# Mutating a nanobody against a Nocardioides CdiI protein

The target was a CdiI immunity protein domain-containing protein from Nocardioides.

Target sequence: MEAVKYLMGAYFHQDWDIDGGLVSDTVSAFLRERRELVMATVDQIGALLEVDLPEGGLDAQLEEWGCQYYAGETDDAYRAWLKDIRDQMRSFLSTSAAS

Starting nanobody, numbered sequentially along the chain: EVQLVESGGGLVQPGGSLTLSCAASGSSFRIHRMAWYRQAPGKKRELVAGITHNGAAVYMDSVKGRFTISRDNAKNSVYLQMNSLRAEDTAVYYCAALVIPEGGPHSLSKYWGQGTLVTVSS

The two are predicted to dock like this:
């Protein structure tokens, strides 16, 4: 999960909204990373969403990786947020030429 | 601004029990999640247990079945009941809170207590 850990610690830290104030702005800044890292992040978000965690376990794991984004009161709010982020990355990857 | 004050640390024999308490105080805040961390000499700080505002609890594997985290939302307090204590549980225990500050709808602030020492020794 090193790519997801990097996304959380480097982009969704305490100042996550510095790149325009929206989650989509923060993701757009991340999309400037190497294409291989973006692809790995998509795959690892998918894998993370499939882990069977007790309620609060996803929140705790994201915090341990440095996440200070508040998605909501439940892990399902964080799952929805992760799905939205992944969808933006997938859209970028599908519309850009493979280098 | 949030302040966290731990209490309940001390010296206890192996197999013994101890209850840690942490109270959050301050103005205009809402707690998203509270947690206990510990740091033994020469080791990194590690998550021991965490609990969300809605009561969902998580534990590190080595403490499952021995430690219980609980909360009292009216007092903005969290408790760690530690049973069947072992020498490897010796550490400074820190309370942490993730807080939703007024005016920051999607931002979390993390606050730490001063720590309370737990020593498990014969």
């Amino acid at each position: 999960m090193e790519a997801v850990k990097y996304l959380m610690g480097a982009y969704f830290h305490q100042d996550w909204d510095i790149d325009g104030g929206l989650v989509s702005d923060t993701v757009s800044a991340f999309l400037r990373e190497r294409r291989e890292l973006v692809m790995a992040t998509v795959d690892q978000i998918g894998a993370l969403l499939e882990v069977d965690l007790p309620e609060g376990g996803l929140d705790a794991q994201l915090e341990e990786w440095g996440c200070q984004y508040y998605a909501g009161e439940t892990d399902d709010a964080y799952r929805a947020w992760l799905k939205d982020i992944r969808d933006q990355m997938r859209s970028f990857l599908s519309t850009s030429a493979a280098s | 601004e949030v302040q966290l004050v731990e209490s309940g640390g001390g010296l206890v024999q192996p197999g013994g029990s101890l209850t840690l308490s942490c109270a959050a105080s301050g103005s205009s805040f809402r707690i998203h999640r509270m947690a206990w961390y510990r740091q033994a000499p020469g080791k990194k700080r590690e998550l021991v247990a965490g609990i969300t505002h809605n009561g969902a609890a998580v534990y590190m594997d080595s403490v499952k079945g021995r430690f219980t985290i609980s909360r009292d939302n009216a007092k903005n307090s969290v408790y760690l009941q530690m049973n069947s204590l072992r020498a490897e549980d010796t550490a400074v225990y820190y309370c942490a809170a993730l807080v939703i500050p007024e005016g920051g709808p999607h931002s979390l602030s993390k606050y730490w207590g001063q720590g309370t020492l737990v020593t498990v020794s014969s």

All structures and changes in binding described here were predicted, not measured.

Trial 1. R33H+V58Q ranked lower than the starting design, which remained the reference. In the nanobody, CDR1's Arg33 had formed a salt bridge with target Glu63 and rested on Ala60, while CDR2's Val58 had covered target Gly56. The variant could not be placed reliably. Losing the charge pair may have hurt, but either mutation could have been responsible.

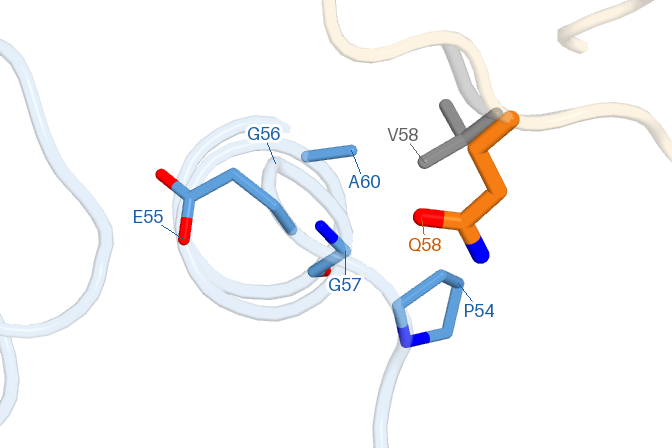
V58Q overlaid on the reference pose, with the old side chain gray, the new one orange and target residues, including Glu55 and Gly56, blue. Throughout, dashed lines are the polar contacts of just the one model drawn; some don't hold up in repeat predictions, and the text doesn't count them.

Trial 2. N54T left predicted affinity essentially unchanged and was not kept. Asparagine and threonine, both small and polar, only grazed target Glu73 from this CDR2 position, so there was little contact to gain or lose.

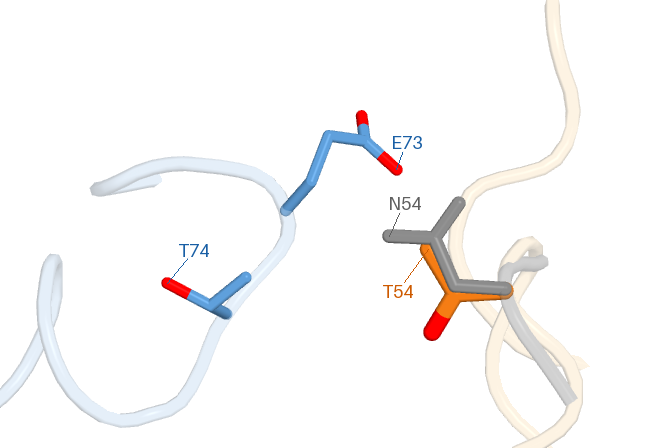
N54T beside target Glu73 and Thr74.

Trial 3. H32L was predicted to bind worse. His32 in CDR1 had hydrogen-bonded to target Asp59 and lain against both Asp59 and Tyr70. No dependable binding mode emerged with leucine, which offers similar bulk but cannot make that hydrogen bond.

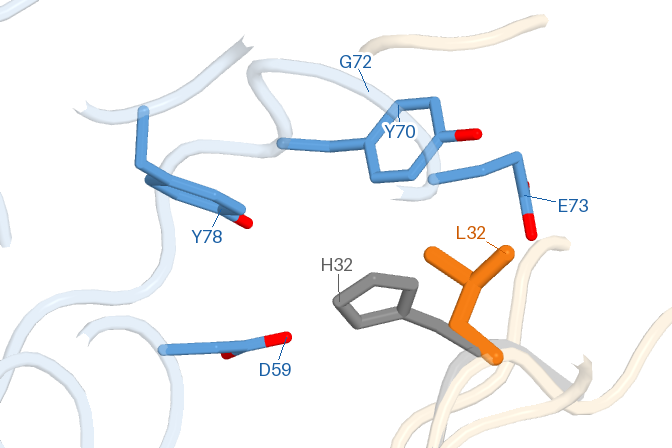
H32L overlaid on the reference pose near target Asp59 and Tyr70.

Trial 4. S107P was computed to be unfavorable. The CDR3 serine had made a hydrogen bond to target Trp16, and the variant's placement was uncertain. Proline removes the hydroxyl and restricts the backbone, either of which could have unsettled the loop.

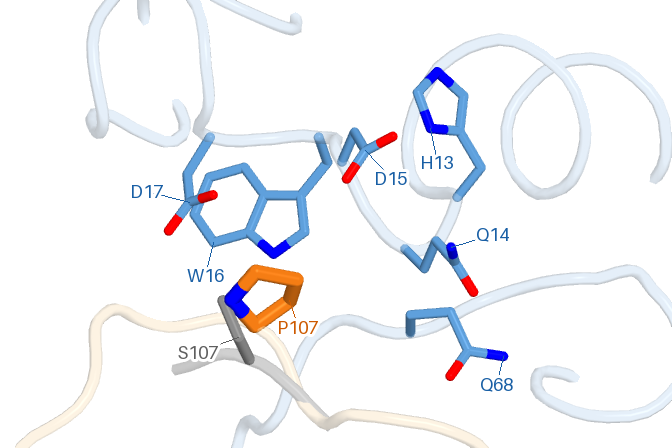
S107P near target Trp16, Asp17 and Gln68.

Trial 5. With K110N, predicted affinity fell. Lys110 in CDR3 had formed a salt bridge with target Glu63. The new contacts could not be assigned, but a short, neutral asparagine is probably a poor substitute opposite that carboxylate.

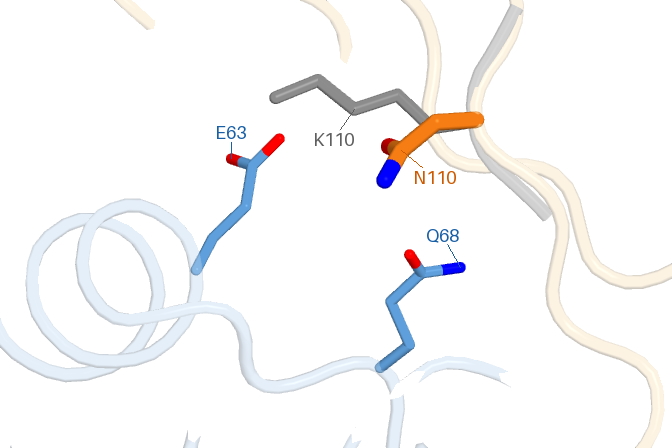
K110N overlaid on the reference pose beside target Glu63 and Gln68.

Trial 6. H32I ranked lower than the reference. Like leucine, isoleucine has no polar group to offer target Asp59, and it yielded no convincing complex. Hydrophobic bulk alone apparently could not replace the histidine.

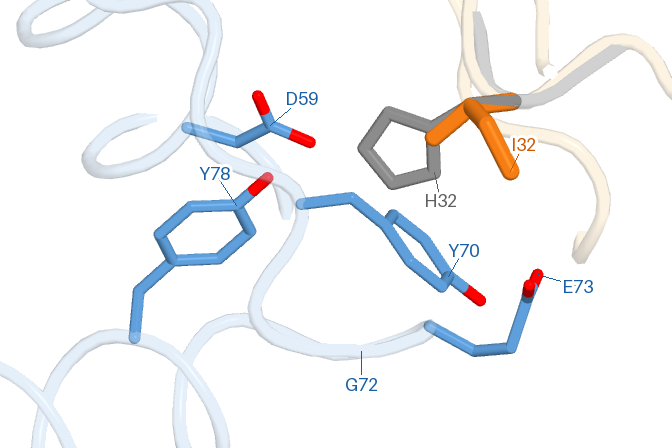
H32I overlaid on the reference pose near target Asp59 and Tyr70.

Trial 7. V58E+L98R was predicted to bind worse. The nanobody's Val58 had sat against target Gly56, and its CDR3 Leu98 against target Glu63. Both nonpolar side chains became charged, and the pose became uncertain. Glutamate may have been repelled by nearby target Glu55, or arginine may have fitted badly, but the effects could not be separated.

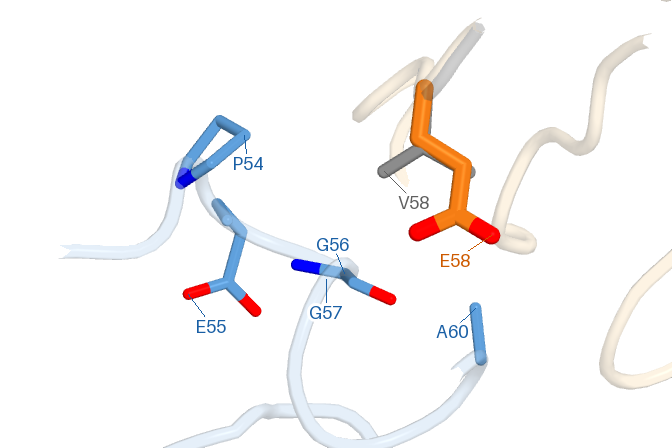
V58E overlaid on the reference pose near target Glu55 and Gly56.

Trial 8. G104R+P105I was predicted to bind better and became the reference. In CDR3, Gly104 had made no consistent contact, whereas Arg104 formed a salt bridge with target Asp17. Ile105, like the proline before it, only brushed target Tyr70. The nanobody's Ser107 also gained a hydrogen bond to Asp17, while its Leu108 lost a backbone hydrogen bond to target Gln68. The contacts pointed toward position 104, though this trial did not isolate it.

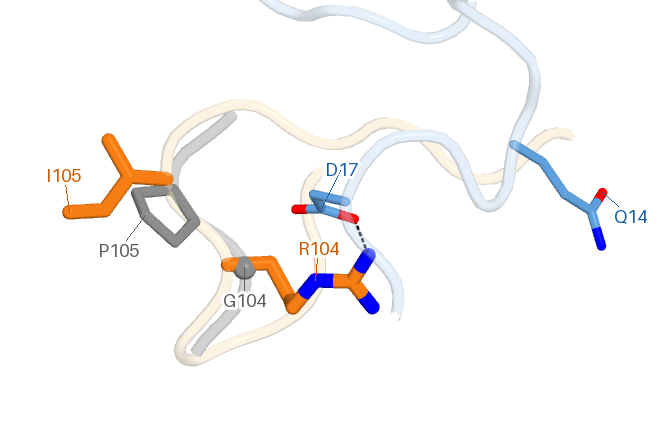
G104R+P105I with target Gln14 and Asp17.

Trial 9. T52Y+A56V ranked far lower than the new reference. In CDR2, Thr52 had lightly touched target Gly56 and Asp59, and Ala56 had nestled against target Glu55. Both side chains grew, and no reliable pose was found. Crowding at either position was a plausible cause.

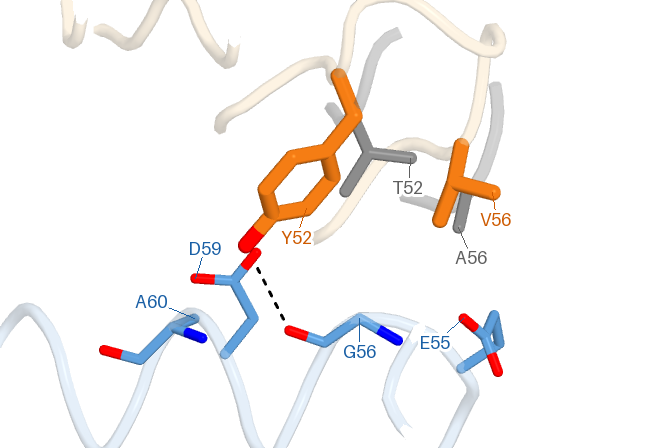
T52Y+A56V near target Glu55, Gly56 and Asp59.

Trial 10. H32N was computed to be unfavorable. Asn32 still leaned on target Tyr70 but lost both the hydrogen bond and the packing with Asp59. Elsewhere in the nanobody, framework Tyr37 switched its hydrogen bond from target Glu64 to Glu63, Lys110 settled against Glu63, and Leu108 regained its bond to target Gln68. These shifts did not compensate, suggesting that histidine's reach and shape mattered along with its polarity.

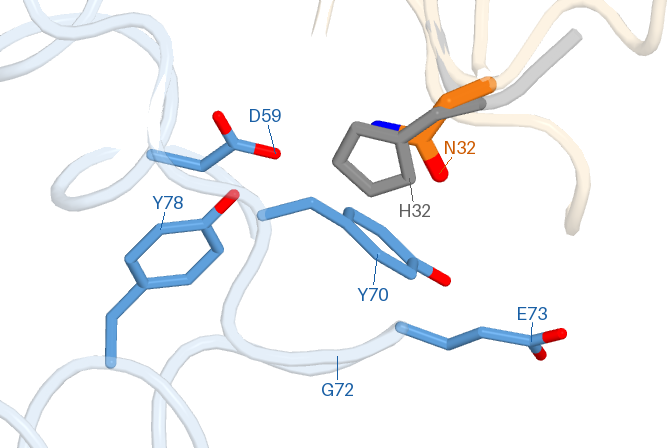
H32N near target Asp59 and Tyr70.

Trial 11. I100L ranked about level with the reference and was not adopted. Either isomer rested against target Tyr70 from this CDR3 position, so the ring seemed tolerant of different branching. The nanobody's Leu108 recovered its backbone hydrogen bond to target Gln68 without evident benefit.

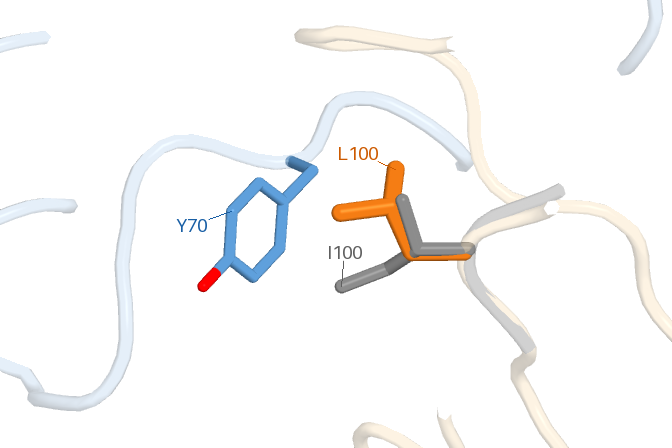
I100L beside target Tyr70.

Trial 12. I105Y made no appreciable difference to predicted affinity, so Ile105 stayed. Tyrosine only skimmed target Tyr70, just as isoleucine had, and its larger ring found no new partner.

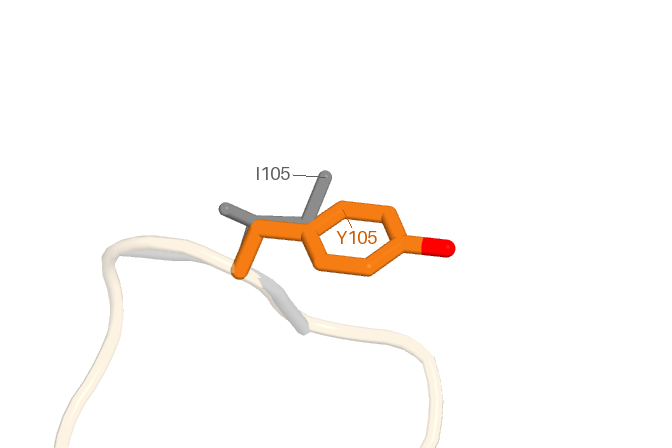
I105Y, with no target residue close enough to be drawn.

Trial 13. R104H was computed to be roughly neutral, and Arg104 was retained. The salt bridge with target Asp17 gave way to a glancing contact, and the nanobody's His106 lost a backbone hydrogen bond to target Trp16. The contacts did not explain why this cost so little, but the salt bridge appeared dispensable.

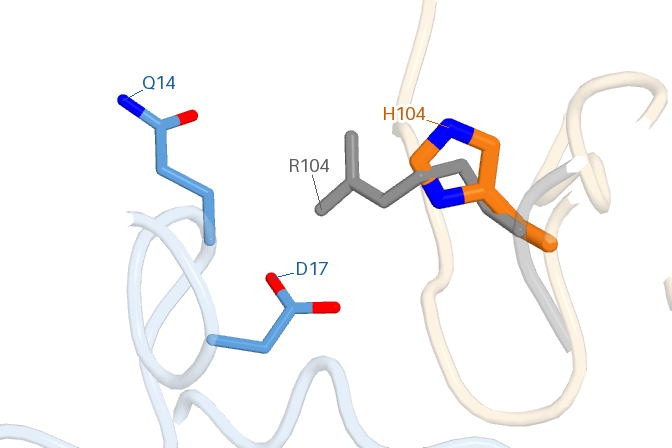
R104H with target Gln14 and Asp17.

Trial 14. With R30L, predicted affinity held steady and the reference stood. Arg30 in CDR1 had formed a salt bridge with target Glu73 in the starting model, but in the reference it merely grazed Tyr70. Leucine made similarly faint contact with Glu73, consistent with a peripheral position.

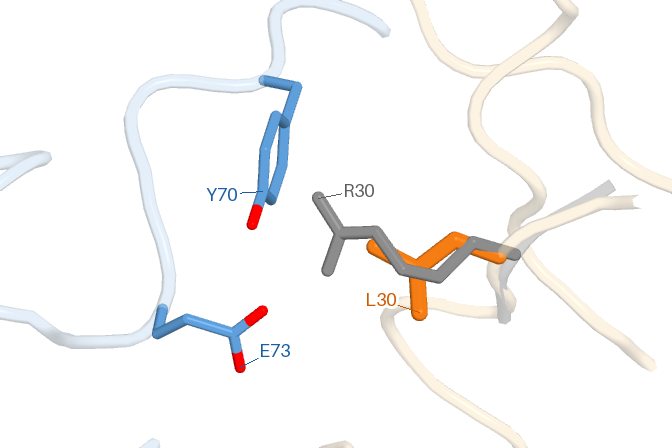
R30L near target Tyr70 and Glu73.

Trial 15. H32D was predicted to bind far worse. It put a negative charge where histidine had hydrogen-bonded to target Asp59, and the complex could not be modelled with confidence. Repulsion between carboxylates, on top of losing the ring, would explain a steeper drop than the neutral replacements produced.

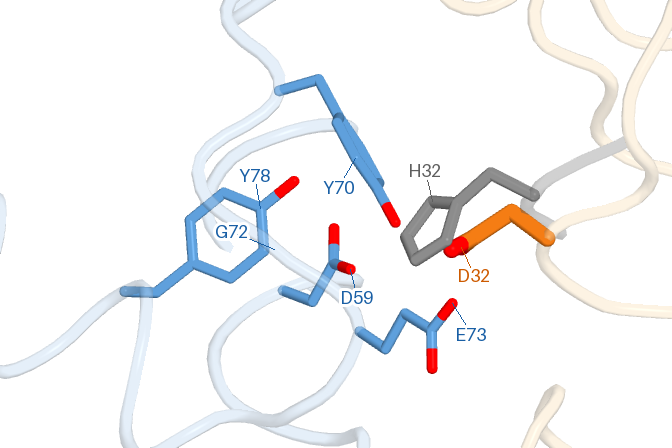
H32D near target Asp59 and Tyr70.

Trial 16. With T52L, predicted affinity rose, and the variant became the reference. Where threonine had hardly reached target Gly56 and Asp59, leucine packed against both, probably filling spare room beside CDR2. The nanobody's Tyr37 also moved its hydrogen bond from target Glu64 to Glu63, and its Arg33 lost contact with target Ala60.

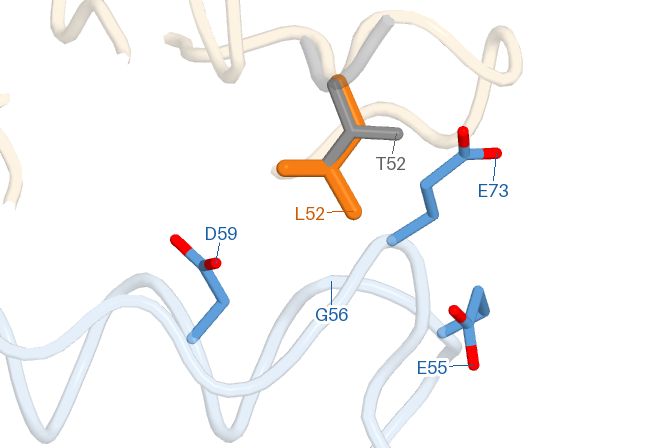
T52L near target Glu55, Gly56 and Asp59.

Trial 17. R33L+K110G was computed to be strongly unfavorable. In the reference, the nanobody's Arg33 had formed salt bridges with target Asp59 and Glu63, while its Lys110 had both lain against and paired with Glu63. Removing the two positive charges left no trustworthy pose. Their separate costs were unknown, but the acidic patch had probably lost important partners.

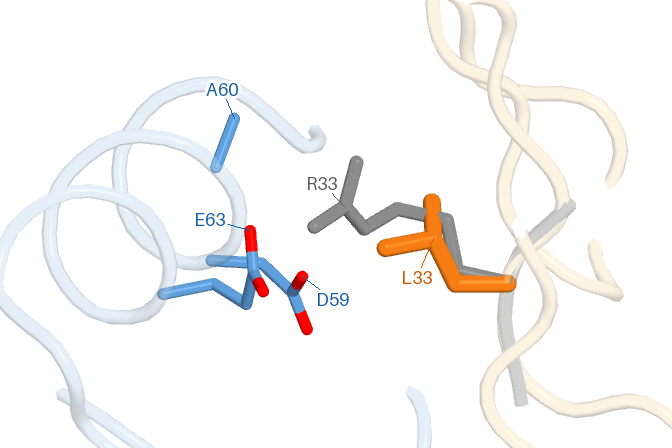
R33L overlaid on the reference pose near target Asp59, Ala60 and Glu63.

Trial 18. A56H ranked far lower. The CDR2 alanine's methyl group had fitted against target Glu55, and the histidine variant could not be positioned reliably. The site likely had little room, which would also fit the result of trial 9, where valine stood here.

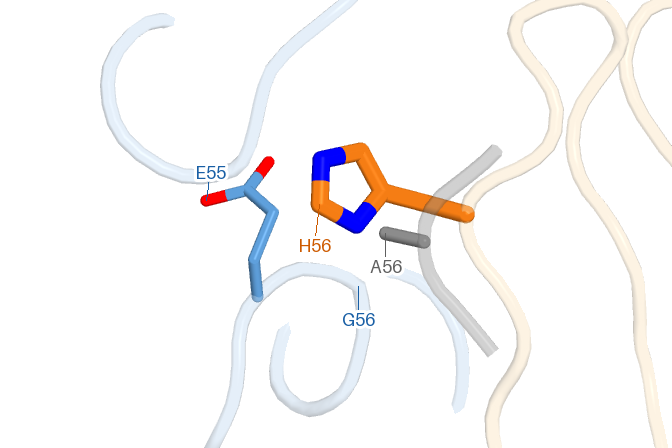
A56H beside target Glu55 and Gly56.

Trial 19. I105P was predicted to bind better and was carried forward. The restored proline still only brushed target Tyr70, but the neighboring Arg104 gained a hydrogen bond to the backbone of target Gln14, while the nanobody's His106 lost one to target Tyr69. Proline may have helped by shaping CDR3. The result also hinted that the gain in trial 8 had come from replacing Gly104.

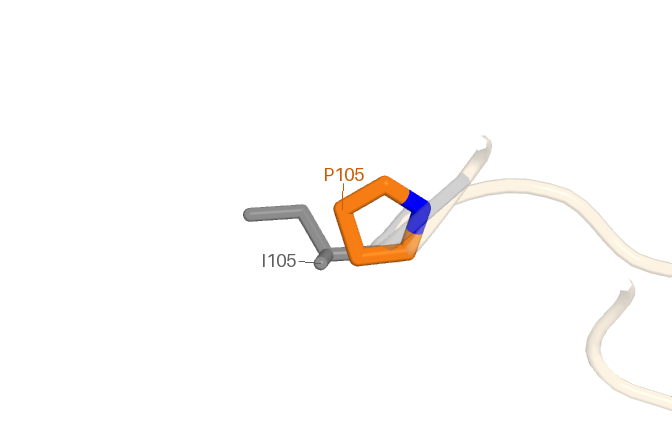
I105P, with no target residue close enough to be drawn.

The best design came from trial 19 and differed from the start by T52L+G104R. It ranked far higher than the starting nanobody, and its interface was predicted with moderate confidence.

Final sequence: EVQLVESGGGLVQPGGSLTLSCAASGSSFRIHRMAWYRQAPGKKRELVAGILHNGAAVYMDSVKGRFTISRDNAKNSVYLQMNSLRAEDTAVYYCAALVIPEGRPHSLSKYWGQGTLVTVSS

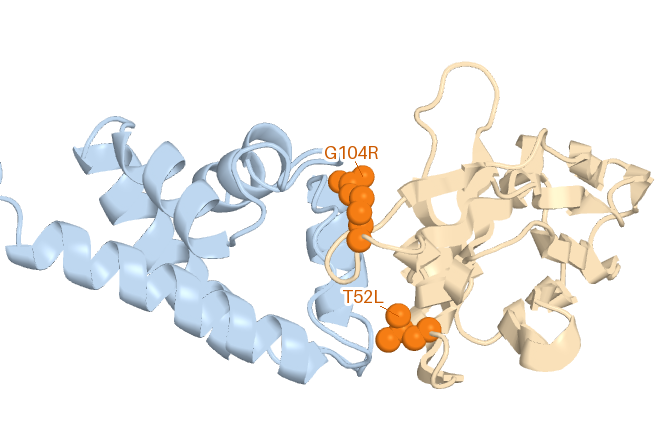
The final complex, with the target pale blue, the nanobody pale orange and the side chains of T52L+G104R as orange spheres.

The predictions favor a binder that meets the target's acidic helix at Asp59 and Glu63 with positive charges and hydrogen bond donors. In this nanobody, Arg33 and Lys110 supplied salt bridges, Tyr37 added a hydrogen bond, and His32 outranked every replacement tried. In CDR2, they favor leucine at 52 against target Gly56 and Asp59, and a small alanine at 56 against target Glu55. The nonpolar Val58 and Leu98 also look worth keeping, though neither was mutated alone.

In CDR3, the models favor serine at 107 for target Trp16 and Asp17, an aliphatic residue at 100 for target Tyr70, arginine or histidine at 104, and proline at 105. The nanobody's His106 and Leu108, never mutated, paired backbone to backbone with target Tyr70 and Gln68. Binder positions 30 and 54 tolerated the mutations tried. The changes to avoid are an acidic residue at 32, bulk at 56, proline at 107, and loss of the positive charges facing target Glu63.